Minibinder variants against a Rikenellaceae four helix bundle protein

The target is a four helix bundle protein from Rikenellaceae, and the sequence used here may be a single domain of it. Its site is a run of helices and adjoining loops that mixes nonpolar and charged side chains.

Target sequence: METNTNALVPRSIGYKHMLFYKKSVVVYDLTYLFCNRYIDKRDRTYDQMVQAARSGKQNIVEGYVDGATSMEMCLKLLNTARGSLMELLEDYQDYLRTRGLKQWENNGVEREAMRRIERENRDFSLYIKMAQTRNDEVIANMAIALIEDAENLLYKYIQRKSEDFLKQGGFKEKLTRERLKVRNRR

Starting minibinder, 90 residues: MQELKKRAYDALYELFQKIGAGEDGDDEDTAAEKKKIVLMITMILFMDSTEFIEEAREKLETLRELGVKDSELLEKIEEVVEKIEEKLKS

Computed backbone of the complex, before any changes:
């Protein structure tokens, strides 16, 4: 995680290095590809899926940036991002179920292969490249896997931020007050 | 089919790890290219379709051309891919 050194109010551009943000970008790109290929543009589902993917990504950015100066706004926006991602997850699952397509099992061979790739490959552009030649079942399953992982990472991040906030409130009220004087919002 | 896929993914991952450990003596750029190709093959095999099996074979041949010292592991992967194709045709 990177922050702007020497600034009174840190610039929060470190979100670009967070795995949950990187995965949300891939999720957006996959969803855009998926909807353009397999969802009628006049179907409300098209706009709803693309907007959910966009909202998930954008609320991560805003929550991270606003979190530099307001923990309440950080938690609210990051939880909204989780909500958007969960809505999108449901849309992919609905797509598979209503078309008689199979969702990969969490402990199945495809999901395990993806987890191995995730551990060894931080260049997520490969997923988009390969998606160009995959069918709707595979793309939807890849998206489901990435959404679930991004949501889990985001949940853990929120838990850590919440715990840090609680620790500061009781023990470091004086120190926190002095830090706020130095870190006034711009 | 799931057993054959598991065997393929496991063998591909083993090859990936051997490339990353430098067993083929590659420079950094060659090792990176080979690792990318192995991941591509893994993702190609997510499809249950014979039309993508030939793409997997082409990528395996590219790996062979770049050099793989563990030729038995590469042959094992090729054999499993062939068995997957036979299963899809039956």
């Amino acid at each position: 995680m990177e922050t702007n050194t020497n600034a009174l109010v840190p610039r929060s551009i470190g979100y670009k290095h967070m795995l949950f943000y990187k995965k949300s970008v891939v999720v957006y790109d996959l969803t855009y590809l998926f909807c353009n290929r397999y969802i009628d543009k006049r179907d409300r589902t098209y706009d709803q899926m693309v907007q959910a993917a966009r909202s998930g990504k954008q609320n991560i950015v805003e929550g991270y940036v606003d979190g530099a100066t307001s923990m309440e706004m950080c938690l609210k926006l990051l939880n909204t991002a989780r909500g958007s991602l969960m809505e999108l997850l449901e849309d992919y699952q609905d797509y598979l179920r209503t078309r008689g397509l199979k969702q990969w099992e969490n402990n199945g061979v495809e999901r395990e292969a993806m987890r191995r790739i995730e551990r060894e490959n931080r260049d997520f552009s490969l997923y988009i490249k390969m998606a160009q030649t995959r069918n709707d079942e595979v793309i939807a399953n890849m998206a489901i896997a990435l959404i679930e992982d991004a949501e889990n990472l985001l949940y853990k991040y929120i838990q850590r931020k919440s715990e840090d906030f609680l620790k500061q409130g009781g023990f470091k009220e004086k120190l926190t007050r002095e830090r706020l004087k130095v870190r006034n919002r711009r | 089919m799931q057993e054959l896929k598991k065997r393929a993914y496991d063998a591909l991952y083993e090859l990936f790890q051997k490339i990353g450990a430098g067993e083929d003596g590659d420079d950094e750029d060659t090792a990176a290219e080979k690792k990318k190709i192995v991941l591509m093959i893994t993702m190609i095999l997510f499809m249950d379709s014979t039309e993508f099996i030939e793409e997997a074979r082409e990528k395996l041949e590219t790996l062979r051309e770049l050099g793989v010292k563990d030729s038995e592991l590469l042959e094992k992967i090729e054999e499993v891919v062939e068995k997957i194709e036979e299963k899809l045709k039956s």

At the start, binder helix 1 lies along the target helix running from Val109 to Glu120. Binder helix 2 covers a nonpolar patch that includes target Ile117, Leu126 and Met130, while the following loop and helix 3 meet target Thr133, Arg134 and Asn135.

Each design makes one replacement in the binder and is compared with the reference, meaning the best design up to that point. Every gain, loss and tie, like every structure, is computed rather than measured.

1. M47E scores far above the starting design. In the loop after binder helix 2, Met47 rests against target Arg134, Asn135 and Val138. Glutamate stays against Asn135 and Val138 and adds hydrogen bonds to the backbone and side chain of Asn135. This polar target loop probably prefers a hydrogen bond acceptor to packing alone. The design becomes the reference.

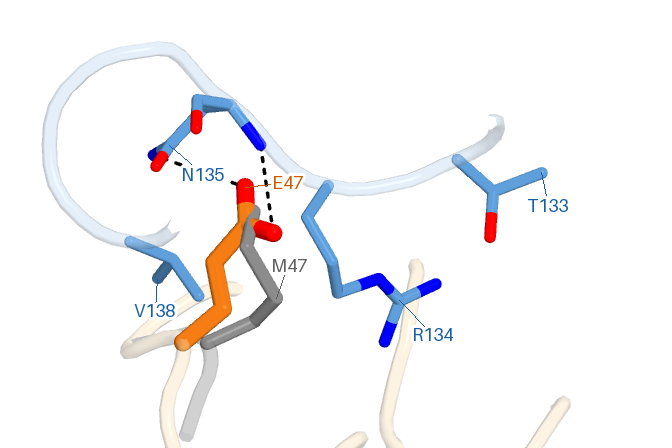
M47E beside target Thr133, Arg134, Asn135 and Val138, with the old side chain gray, the new one orange and target residues blue. Each close-up shows one of several predicted models, with close polar atoms joined by dashes; the text counts only contacts that most of the models share.

2. With D10Q, the binder comes out far behind in the prediction. Asp10 on binder helix 1 forms a salt bridge with target Arg116, whereas the glutamine variant cannot be placed reliably on the target. Glutamine is longer and uncharged, so the lost charge pairing is a likely cause. Asp10 stays.

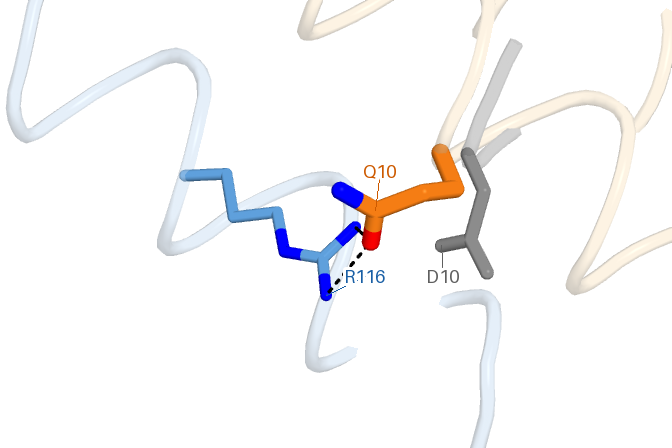
D10Q shown with target Arg116.

3. G20K scores above the reference. Gly20 on binder helix 1 has no lasting contact with the target, but lysine reaches target Glu120 and forms a salt bridge. Elsewhere, binder Gln17 gains a hydrogen bond to the same glutamate, and binder Met43 meets target Ile117. A positive charge beside this acidic residue plausibly helps anchor the helix. Lys20 is carried forward with Glu47.

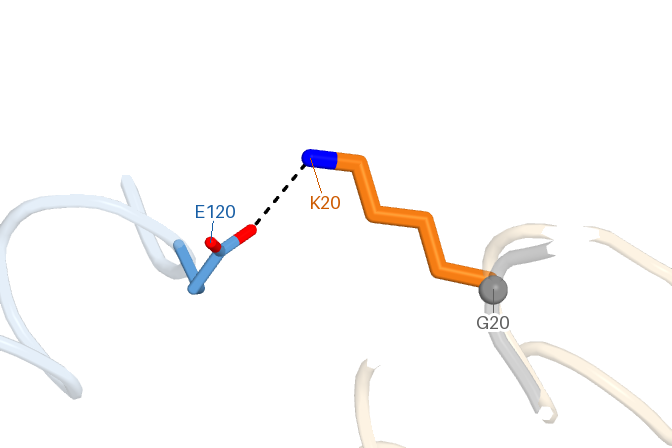
G20K shown with target Glu120.

4. Y13L puts the design far below the reference. Tyr13 on binder helix 1 lies against target Arg116 and Glu120 and hydrogen bonds to the latter. Leucine keeps only the contact with Arg116. It appears to lack both the reach and the hydroxyl needed to engage Glu120, and the tyrosine is retained.

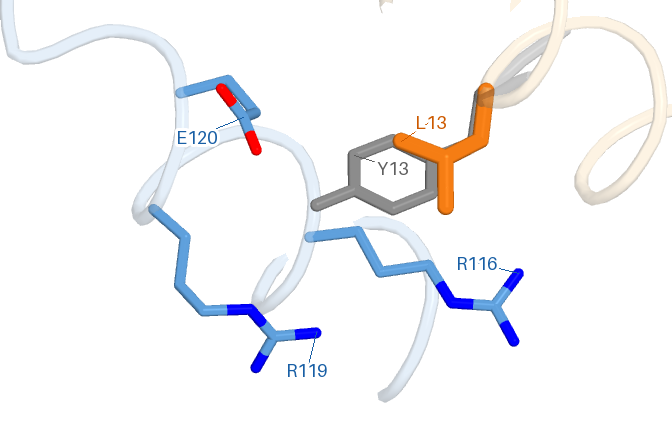
Y13L with target Arg116, Arg119 and Glu120.

5. M43E comes out far behind in the prediction. Met43 on binder helix 2 nestles among target Ile117, Leu126, Tyr127 and Met130, and with glutamate there, no dependable arrangement of the complex emerges. Burying a charge in this nonpolar patch would be costly, which probably accounts for the result. The reference is unchanged.

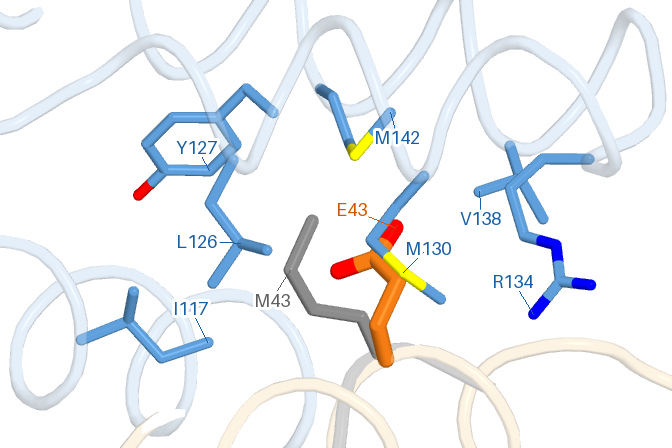
M43E laid onto the reference pose, with target Ile117, Leu126, Tyr127, Met130 and nearby residues.

6. At the same position, M43L scores about level with the reference. Leucine touches target Ile117, Leu126, Tyr127 and Met130, just as methionine does. Taken with the glutamate result, this suggests that the patch needs a nonpolar side chain of about this size, with no special demand for methionine. The reference keeps Met43.

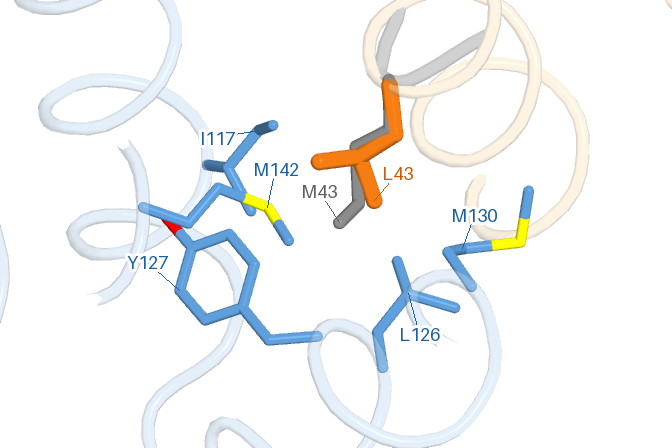
M43L with target Ile117, Leu126, Tyr127, Met130 and Met142.

7. The E55Y design scores far below the reference. Glu55 on binder helix 3 makes a salt bridge with target Arg134, while the tyrosine variant has no trustworthy modelled position on the target. Either the missing charge or the bulky ring could be responsible, and this design alone cannot separate them. Glu55 remains.

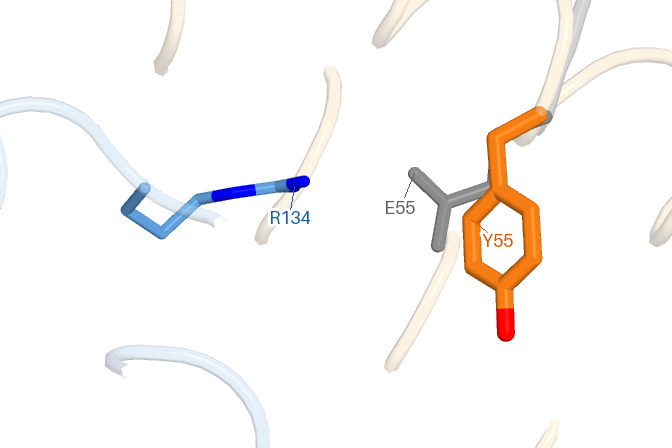
E55Y laid onto the reference pose, beside target Arg134.

8. F46T comes out behind in the prediction. Phe46 on binder helix 2 fits among target Trp104, Glu110, Ala113, Met114 and Val138, of which threonine reaches only Trp104 and Glu110. Other contacts shift too: binder Met43 trades target Leu126 and Tyr127 for Met142, and binder Lys36 gains a salt bridge with target Asp123. The small side chain seems to leave the pocket underfilled, and it is not adopted.

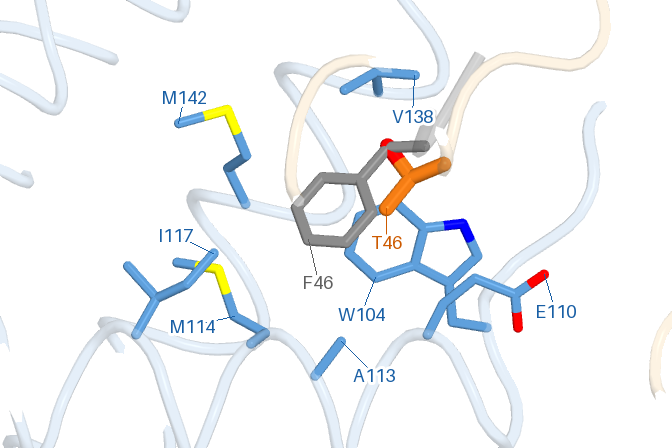
F46T with target Trp104, Glu110, Ala113, Met114, Val138 and nearby residues.

9. With F46Y, the design scores far below the reference. Tyrosine adds only a hydroxyl to the ring that sits by target Trp104, Met114 and Val138, yet the binder's placement becomes uncertain. The pocket may have no room or suitable partner for that group. Threonine and tyrosine together point to a snug, nonpolar fit, and Phe46 stays.

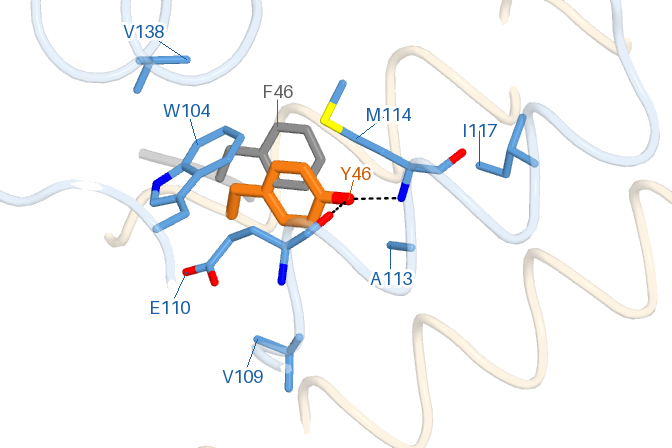
F46Y with target Trp104, Ala113, Met114, Ile117, Val138 and nearby residues.

10. Y13I leaves the binder far behind in the prediction. Where tyrosine engages target Arg116 and Glu120, the variant is modelled in a different pose, with Ile13 against target Phe165 and Gly169, away from the original site. As with leucine, a shorter aliphatic side chain apparently cannot stand in for the ring and its hydroxyl. The replacement is dropped.

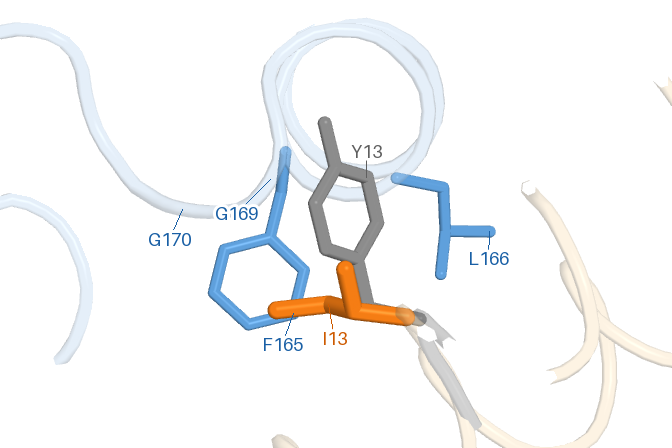
Y13I with the old binder laid onto the new pose, beside target Phe165, Leu166, Gly169 and Gly170.

11. F16G scores far below the reference. Phe16 on binder helix 1 leans on target Glu120, and the glycine variant yields no convincing complex. Glycine removes that packing and also tends to destabilize helices, so the cost may lie in the binder's fold as well as the interface. Phe16 is kept.

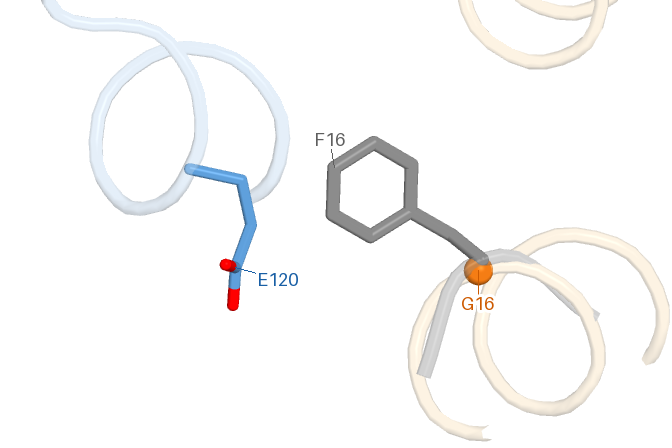
F16G laid onto the reference pose, beside target Glu120.

12. F52A comes out ahead in the prediction. Phe52 on binder helix 3 presses against target Thr133 and Arg134, whereas alanine only grazes Arg134. Binder Tyr13 gains a hydrogen bond to target Arg119, binder Ile44 gains a backbone hydrogen bond with target Arg134, and binder Phe46 reaches target Ile117. In exchange, binder Lys5 leaves target Val109, and binder Glu47 loses its hydrogen bond to the side chain of target Asn135. Removing the ring may let the binder settle more favorably overall. Ala52 joins Glu47 and Lys20 in the reference.

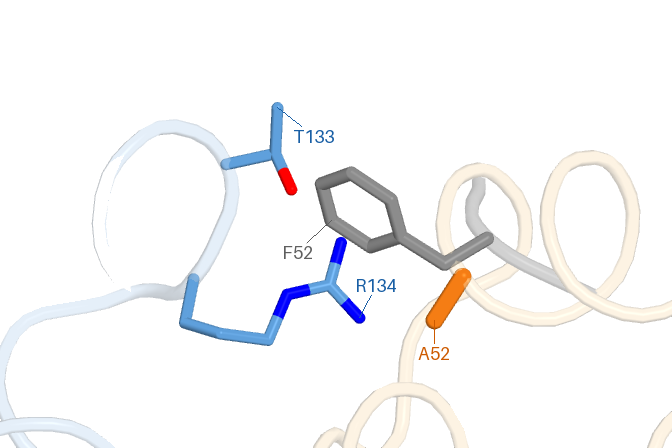
F52A with target Thr133 and Arg134.

13. I37L makes little difference to the prediction. Neither isoleucine nor leucine at this position on binder helix 2 holds a contact with the target, so a neutral result is consistent with their similar chemistry. Ile37 stays.

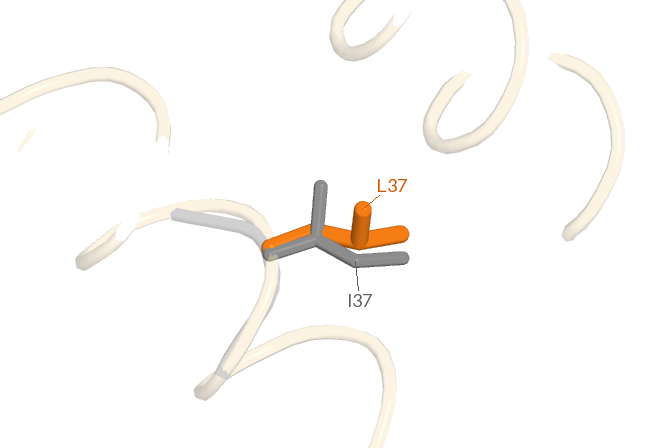
I37L, with no target residue close enough to be drawn.

14. The T50L design roughly ties with the reference. Position 50 on binder helix 3 has no consistent target contact before or after, which probably explains why a larger, nonpolar side chain matters so little. The reference keeps Thr50.

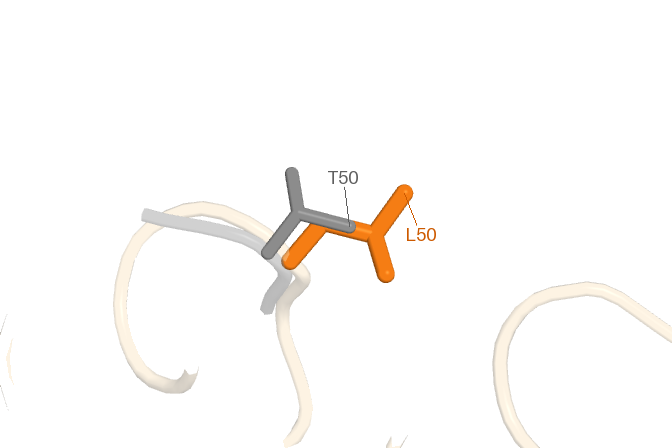
T50L, with no target residue near enough to show.

15. E55Q scores about the same as the reference. Binder Glu55 now has a hydrogen bond to target Thr133 as well as its salt bridge with Arg134. Glutamine instead hydrogen bonds to Arg134, and binder Tyr13 loses its bond to target Arg119. The charge thus seems dispensable if a polar side chain of similar size remains. That points to shape as the trouble with tyrosine, although that design still carries Phe52. Glu55 is retained.

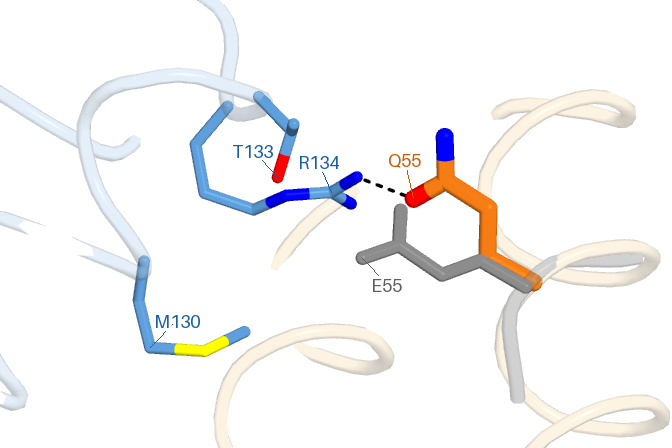
E55Q with target Met130, Thr133 and Arg134.

The best design overall is design 12, which combines M47E, G20K and F52A. It scores far above the start, and its interface is predicted with confidence.

Final sequence: MQELKKRAYDALYELFQKIKAGEDGDDEDTAAEKKKIVLMITMILFEDSTEAIEEAREKLETLRELGVKDSELLEKIEEVVEKIEEKLKS

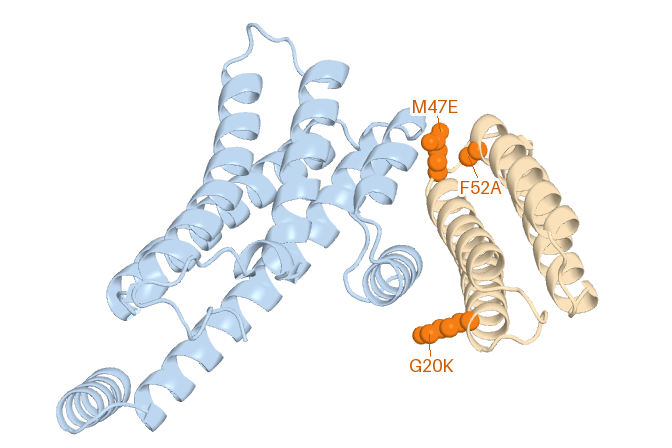
The whole final complex, with the target pale blue, the binder pale orange and side chains that differ from the start as orange spheres.

Against this target, the predictions favor a nonpolar center flanked by matched polar groups. On binder helix 2, they favor phenylalanine at 46 for the pocket by target Trp104 and Met114, and methionine or leucine at 43 for the patch around target Leu126 and Met130. On helix 1, they favor Asp10 opposite target Arg116, with Tyr13, Phe16 and Lys20 gathered around target Glu120. Near target Arg134 and Asn135, they favor glutamate at binder position 47, a small residue such as alanine at 52, and glutamate or glutamine at 55. The binder replacements predicted to be harmful are a negative charge at 43, threonine or tyrosine at 46, neutral glutamine at 10, leucine or isoleucine at 13, glycine at 16 and bulky tyrosine at 55.